# Mutating a minibinder against a cupin domain

The target is a Cupin type-2 domain-containing protein from unclassified Candidatus Latescibacteria.

Target sequence: MRTEGLEANVHLTHIVHSKLHNHKRSAEIYYIVEGSGKIVLGDRTFGICTGSLIYIPKEVPHRGYGDFKALIVCIPRVDSQDEFVVEEAQRE

Starting binder: QPLFPAPFVLNGVTPSDFGEPNKSARLESDGEISEKQIKFILSIVRRALELFEEYLKENPGDDDSFRGDMKVNLQ

Here is the predicted structure of the unmutated complex.
């Protein structure tokens, strides 16, 4: 009997500044393939660089800044109604 | 139905480490997470990297356009 799978998507993105946001239904996994920076997870900030792996559960506010490229896996796949900007400044 | 309830950061993960847990990697977590859960997340990243590498073979120099679909197996 095979285990049931979840549909996910993955993309590469280059992050210098991103908005603080969360997802209600999807978790995300970042894997940093190039560069360095910081990731904000809830109220904590972590240094990241090539080889950092970041797990972000649903509903956890997060924001990256610095200069890095990340593979981002969204589980289950993200849809447009699942991203919510948190009440922080929105200008980059 | 979250995969895991707490966020974490694992530093020092190299692609060659996905066959065995990388004990030299530094874990930072606000909650308890098991080695089994970490290995599961690592397996997902391994698949994502395989897809990215395949994409780059077909699209050299065009990494910013990478996107793909994948399936994540839950137990």
């Amino acid at each position: 009997m095979r285990t049931e799978g979840l549909e996910a998507n993955v993309h590469l993105t280059h992050i210098v500044h991103s908005k603080l946001h969360n997802h209600k239904r999807s978790a995300e996994i970042y894997y940093i393939v190039e560069g360095s920076g910081k990731i904000v997870l809830g109220d904590r900030t972590f240094g990241i660089c090539t080889g950092s792996l970041i797990y972000i559960p649903k509903e956890v506010p997060h924001r990256g800044y610095g200069d890095f490229k990340a593979l981002i896996v969204c589980i289950p796949r993200v849809d447009s109604q699942d991203e919510f900007v948190v009440e922080e400044a929105q200008r980059e | 139905q979250p995969l895991f309830p707490a966020p974490f950061v694992l530093n020092g993960v190299t692609p060659s480490d996905f066959g065995e847990p990388n004990k030299s990697a530094r874990l930072e977590s606000d909650g308890e997470i098991s080695e089994k859960q970490i290995k599961f997340i690592l397996s997902i990243v391994r698949r994502a990297l395989e897809l990215f590498e395949e994409y780059l073979k077909e699209n050299p120099g065009d990494d910013d356009s990478f996107r793909g679909d994948m399936k994540v197996n839950l137990q």

Structures and outcomes here are computed, not measured: every effect on binding is judged from how a structure prediction model scores the interface.

## F18L

Problem: The binder's loop residue F18 has no lasting contact with the target. What does a smaller hydrophobic side chain do here?

Solution: The mutant scores level with the parent sequence, which is kept. L18 only grazes target Y31, probably too lightly to matter.

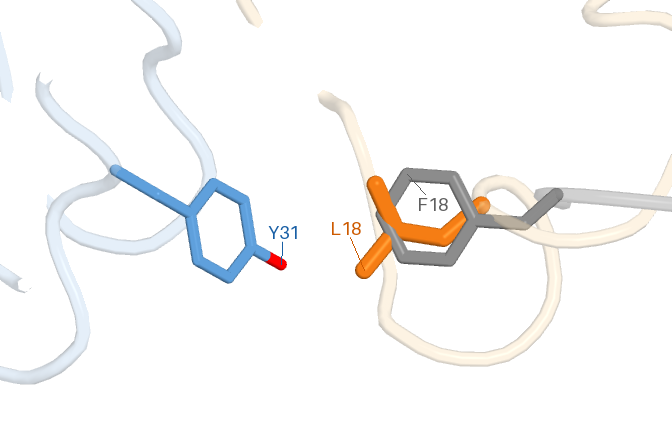
F18L near target Y31, with the old side chain gray, the new one orange and target residues blue. These views use one predicted model apiece and draw its polar contacts as dashes; the text follows the consensus of the predictions, so the two can differ.

## A48I/F66E

Problem: Binder A48, in the helix, brushes target V10, L71 and V73. Binder F66, in a loop, rests against target V10, H11, L12 and L71, with a backbone hydrogen bond to L12. How do isoleucine and glutamate fare?

Solution: The pair scores far below the parent sequence and is dropped. I48 presses against target V10 and V73, but E66 retains only a faint touch on L12. A charge likely suits this greasy patch poorly, though I48 may share the blame.

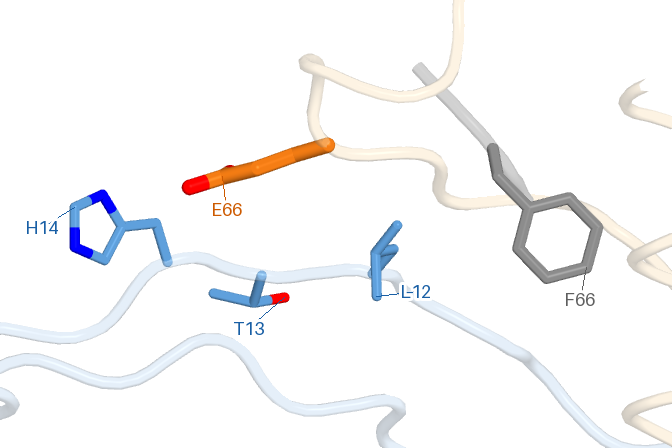
F66E with target L12, T13 and H14, the old binder overlaid on the new pose.

## F66Q

Problem: Can neutral glutamine alone replace the binder's F66 ring against target V10, H11, L12 and L71?

Solution: No, it scores below the parent sequence and is discarded. Q66 skims target V10, H11 and L12, and the backbone hydrogen bond disappears. Both polar replacements lose the packing, suggesting that this site needs hydrophobic bulk.

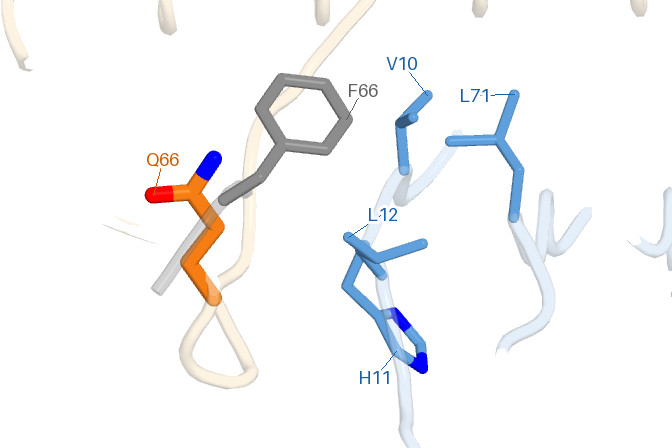
F66Q with target V10, H11, L12 and L71.

## P7R/D69L

Problem: Binder P7, in a loop, lies against target L41 and P57, while strand residue D69 forms a salt bridge with target R77. What follows from adding one charge and removing another?

Solution: The score hardly moves, and neither mutation is kept. R7 holds proline's contacts, while L69 leans on target N9 and R77. Nonpolar contact may offset the missing salt bridge.

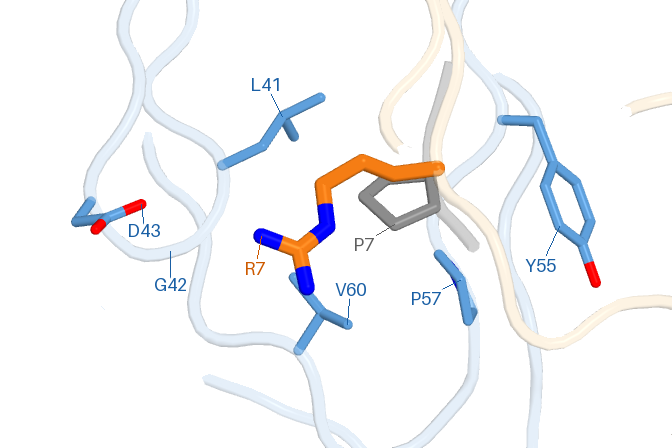
P7R amid target L41, G42, D43, Y55, P57 and V60.

## L49V/M70F

Problem: Binder L49, in the helix, meets target Y31 and L71. Strand residue M70 nestles against target A8, V10 and V73, with a backbone hydrogen bond to A8. What if the first shrinks and the second turns aromatic?

Solution: This mutant scores above the parent sequence and takes its place. V49 keeps target Y31 but releases L71, and F70 preserves methionine's contacts. A rigid ring may fill that hydrophobic site better, but neither mutation is tested alone, so the credit cannot be assigned.

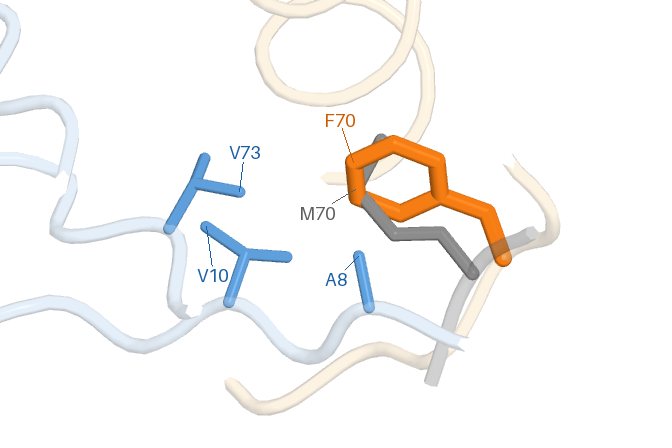
M70F with target A8, V10 and V73.

## D64L/K71S

Problem: Binder D64, in a loop, forms a salt bridge with target K69, and strand residue K71 grazes target L6 and E7. Does removing both charges matter?

Solution: The mutant roughly ties with the parent sequence, which stays. L64 settles against target L12 and T13, and S71 hydrogen-bonds to target E7, perhaps compensating for the lost bridge.

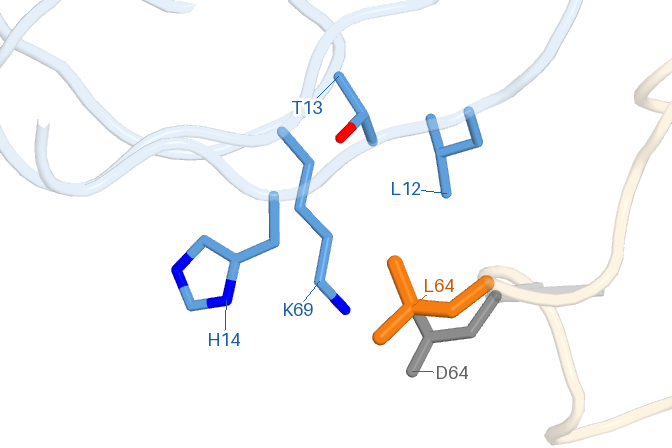
D64L with target L12, T13, H14 and K69.

## G68A

Problem: Binder G68, in a strand, makes a backbone hydrogen bond with target V10. What does an added methyl group do?

Solution: It leaves the score about the same, so glycine remains. A68 makes the same bond, which needs no particular side chain.

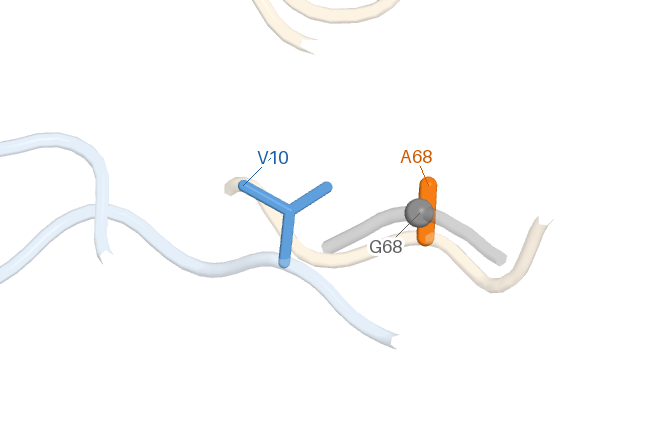
G68A beside target V10.

## A6E

Problem: Binder A6, in a loop, lightly touches target Y55 and P57. How does an acid fare there?

Solution: It scores on a par with the parent sequence and is not adopted. E6 stays just as peripheral, so its charge probably remains in water.

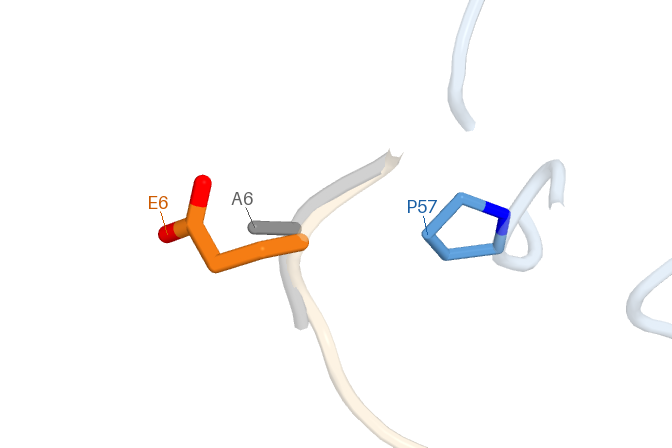
A6E near target P57.

## F18R

Problem: In the current parent sequence, binder F18 rests on target Y31. What happens with arginine?

Solution: The score is essentially unchanged, and F18 stays. R18 has no persistent target contact, but binder P15 now meets target Y31 and V13 reaches target L53, possibly covering for the ring.

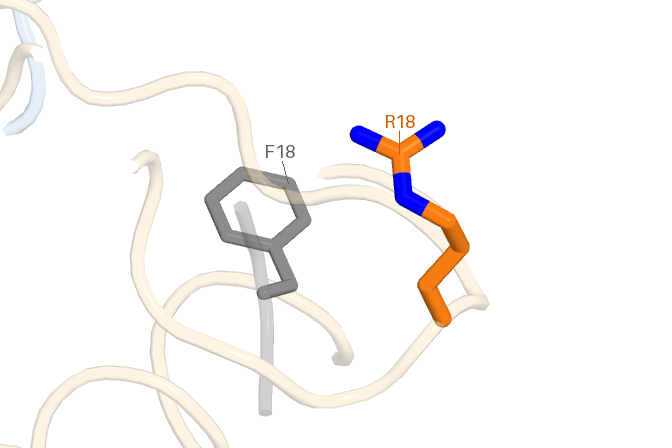
F18R, with the old binder overlaid on the new pose and no target residue close enough to draw.

## A6T

Problem: Binder A6 sits at the fringe of target Y55 and P57. What does a small, branched, polar residue do?

Solution: Threonine scores above alanine, and this mutant becomes the parent sequence. T6 touches those residues just as faintly, so its own contacts do not explain the gain. Binder L3 newly reaches target L6, hinting that the loop settles differently.

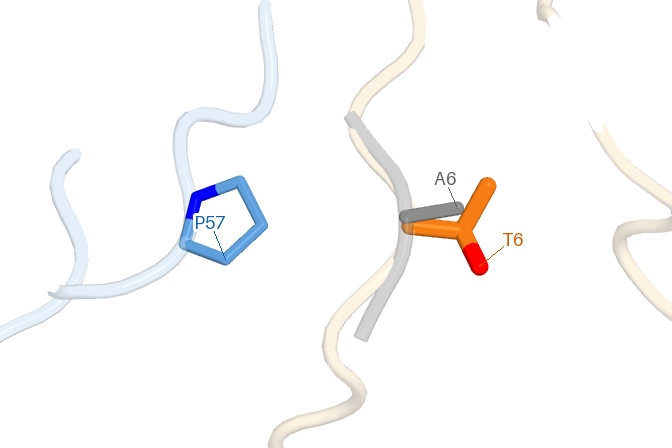
A6T near target P57.

## P2F/D30P

Problem: In the binder's loops, P2 has no stable target contact, while D30 lies against target R44 and forms a salt bridge with it. How do phenylalanine and proline compare?

Solution: Together they score level with the parent sequence and are set aside. F2 finds no partner, and P30 still leans on target R44, so this salt bridge seems dispensable.

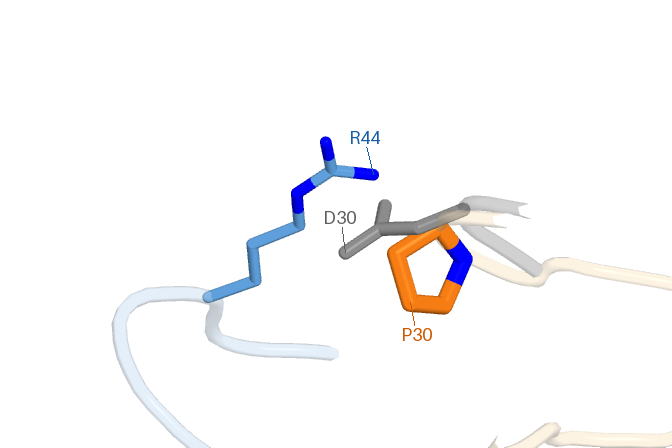
D30P beside target R44.

## P5D/E50D

Problem: Binder P5, in a loop, brushes target P57, and helix residue E50 makes no regular target contact. What does aspartate at both do?

Solution: Little changes in the score, and the parent sequence stands. The contacts are as before, probably because both positions largely face solvent.

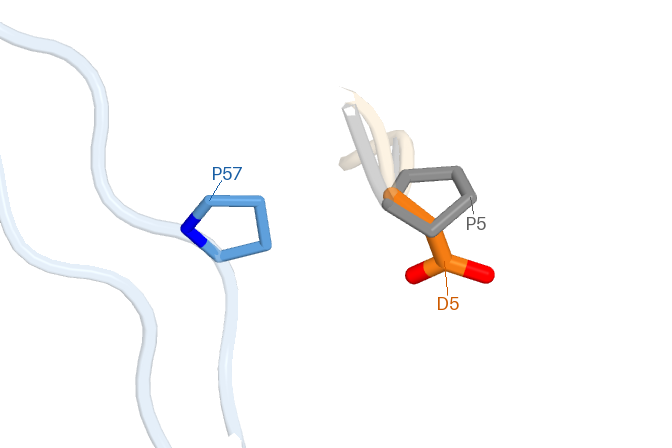
P5D near target P57.

## L42M

Problem: Binder L42, in the helix, just reaches target L53. How does flexible methionine compare?

Solution: It scores about the same and is not retained. M42 has the same glancing contact, apparently burying little more surface.

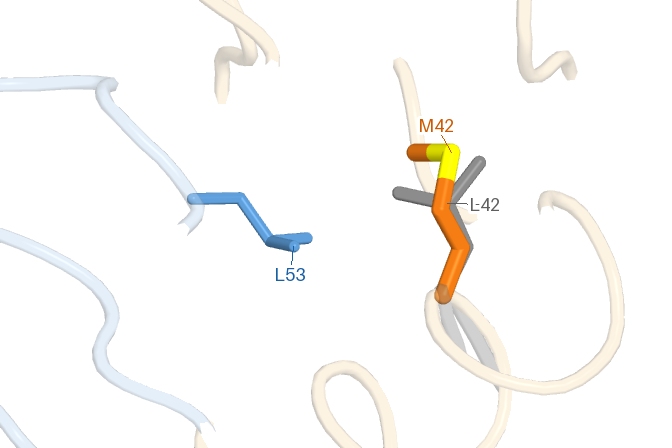
L42M near target L53.

## G12H/E28M

Problem: Binder G12, in a loop, has a backbone hydrogen bond with target G51, and strand residue E28 lies on target F46. What do histidine and methionine bring?

Solution: The result is a near tie, leaving the parent sequence in place. Both contacts survive, plausibly because one uses only backbone and the other accepts either long side chain.

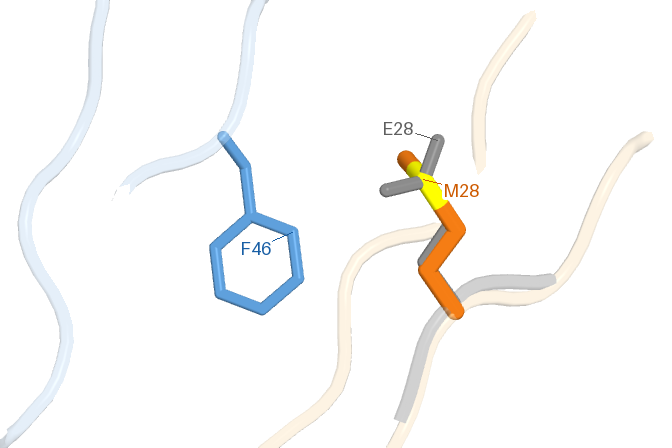
E28M beside target F46.

## V45G/D64S

Problem: Binder V45, in the helix, sits against target Y31 and L53, while loop residue D64 now only skims target L12. What if both shrink?

Solution: The mutant scores alongside the parent sequence and is not carried forward. G45 keeps a trace of contact with target L53, and S64 has no consistent partner. The contacts do not explain why losing valine's packing is tolerated.

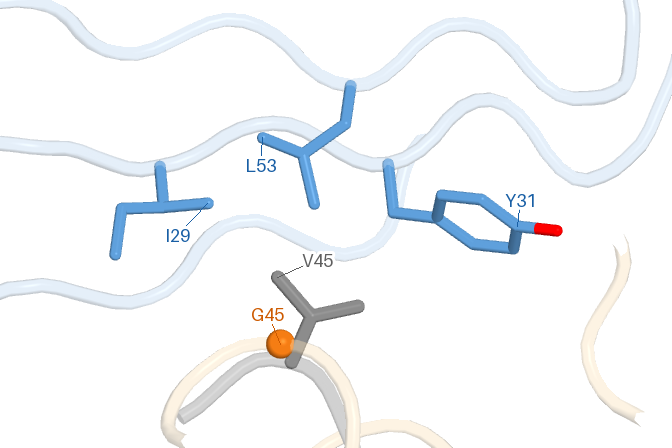
V45G with target I29, Y31 and L53.

## K71R

Problem: Binder K71 makes only slight contact with target L6. Does arginine change the outcome?

Solution: Not appreciably: the scores match, and lysine stays. Yet R71 hydrogen-bonds to the backbone of target T3, lies along G5 and E7, and forms a salt bridge with E7. Such polar bonds may gain little over contact with water.

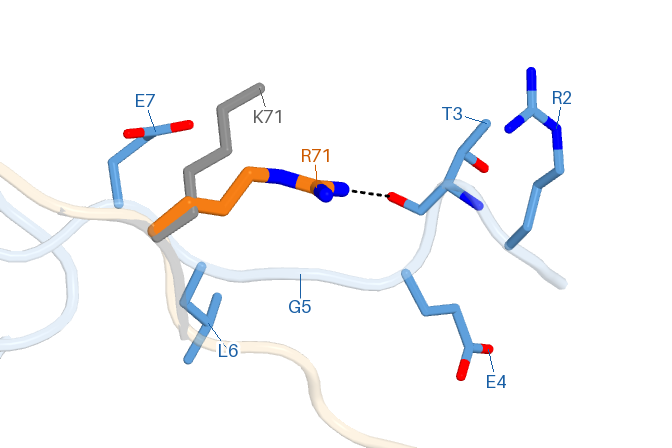
K71R beside target R2, T3, E4, G5, L6 and E7.

## G61D/G68I

Problem: Binder G61, in a loop, has no sustained target contact, and G68 pairs with the backbone of target V10. What happens when both gain side chains?

Solution: The mutant scores even with the parent sequence, which is retained. D61 finds no partner, while I68 keeps the pairing and adds a backbone hydrogen bond to target N9. The strand seems to have room for bulk here without benefiting.

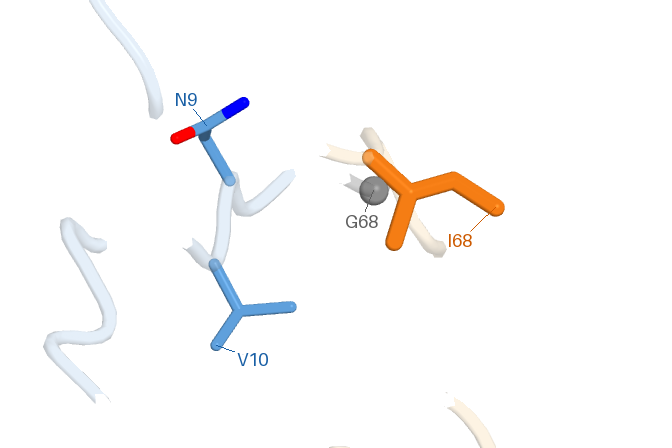
G68I with target N9 and V10.

## G68A again

Problem: Binder G68 still bonds to the backbone of target V10. How does alanine fare now that the parent sequence carries A6T?

Solution: Again the score is level, and glycine stays. The bond persists, and binder F66 regains its backbone hydrogen bond with target L12, apparently to little effect.

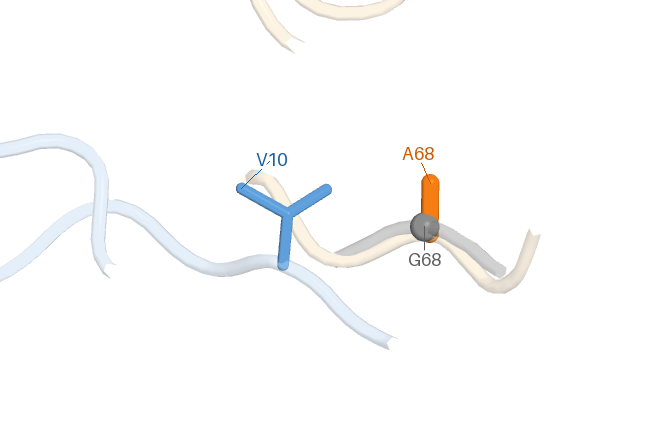
G68A beside target V10.

## What this target wants from a binder

The best design carries A6T/L49V/M70F and scores above the start, with a confidently predicted interface.

Final binder: QPLFPTPFVLNGVTPSDFGEPNKSARLESDGEISEKQIKFILSIVRRAVELFEEYLKENPGDDDSFRGDFKVNLQ

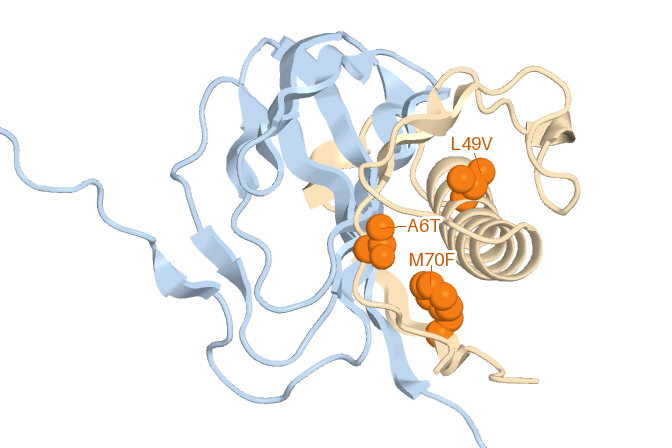
The final complex, with the target pale blue, the binder pale orange and the changed side chains as orange spheres.

The predictions favor a binder that pairs with the target's strands and covers their hydrophobic faces. Binder F8, L10, G12 and V13 bond to the backbone of target Y55, L53 and G51, while G68, F70 and V72 pair with target V10, A8 and L6. Between them, nonpolar helix residues I41, I44, V45, A48, V49 and F52 cover target V10, L12, I29, Y31, L53, Y55 and L71. Several of these binder positions are never varied, so their preferences remain untested.

The clearest preference is for phenylalanine at binder position 66, against target V10, H11 and L71. Avoid polar or charged replacements there. The predictions also favor phenylalanine at 70 together with valine at 49, and threonine at 6. Binder positions 18, 30, 64, 68 and 71 are permissive, and the salt bridges and hydrogen bonds added at the rim bring no clear gain in predicted binding.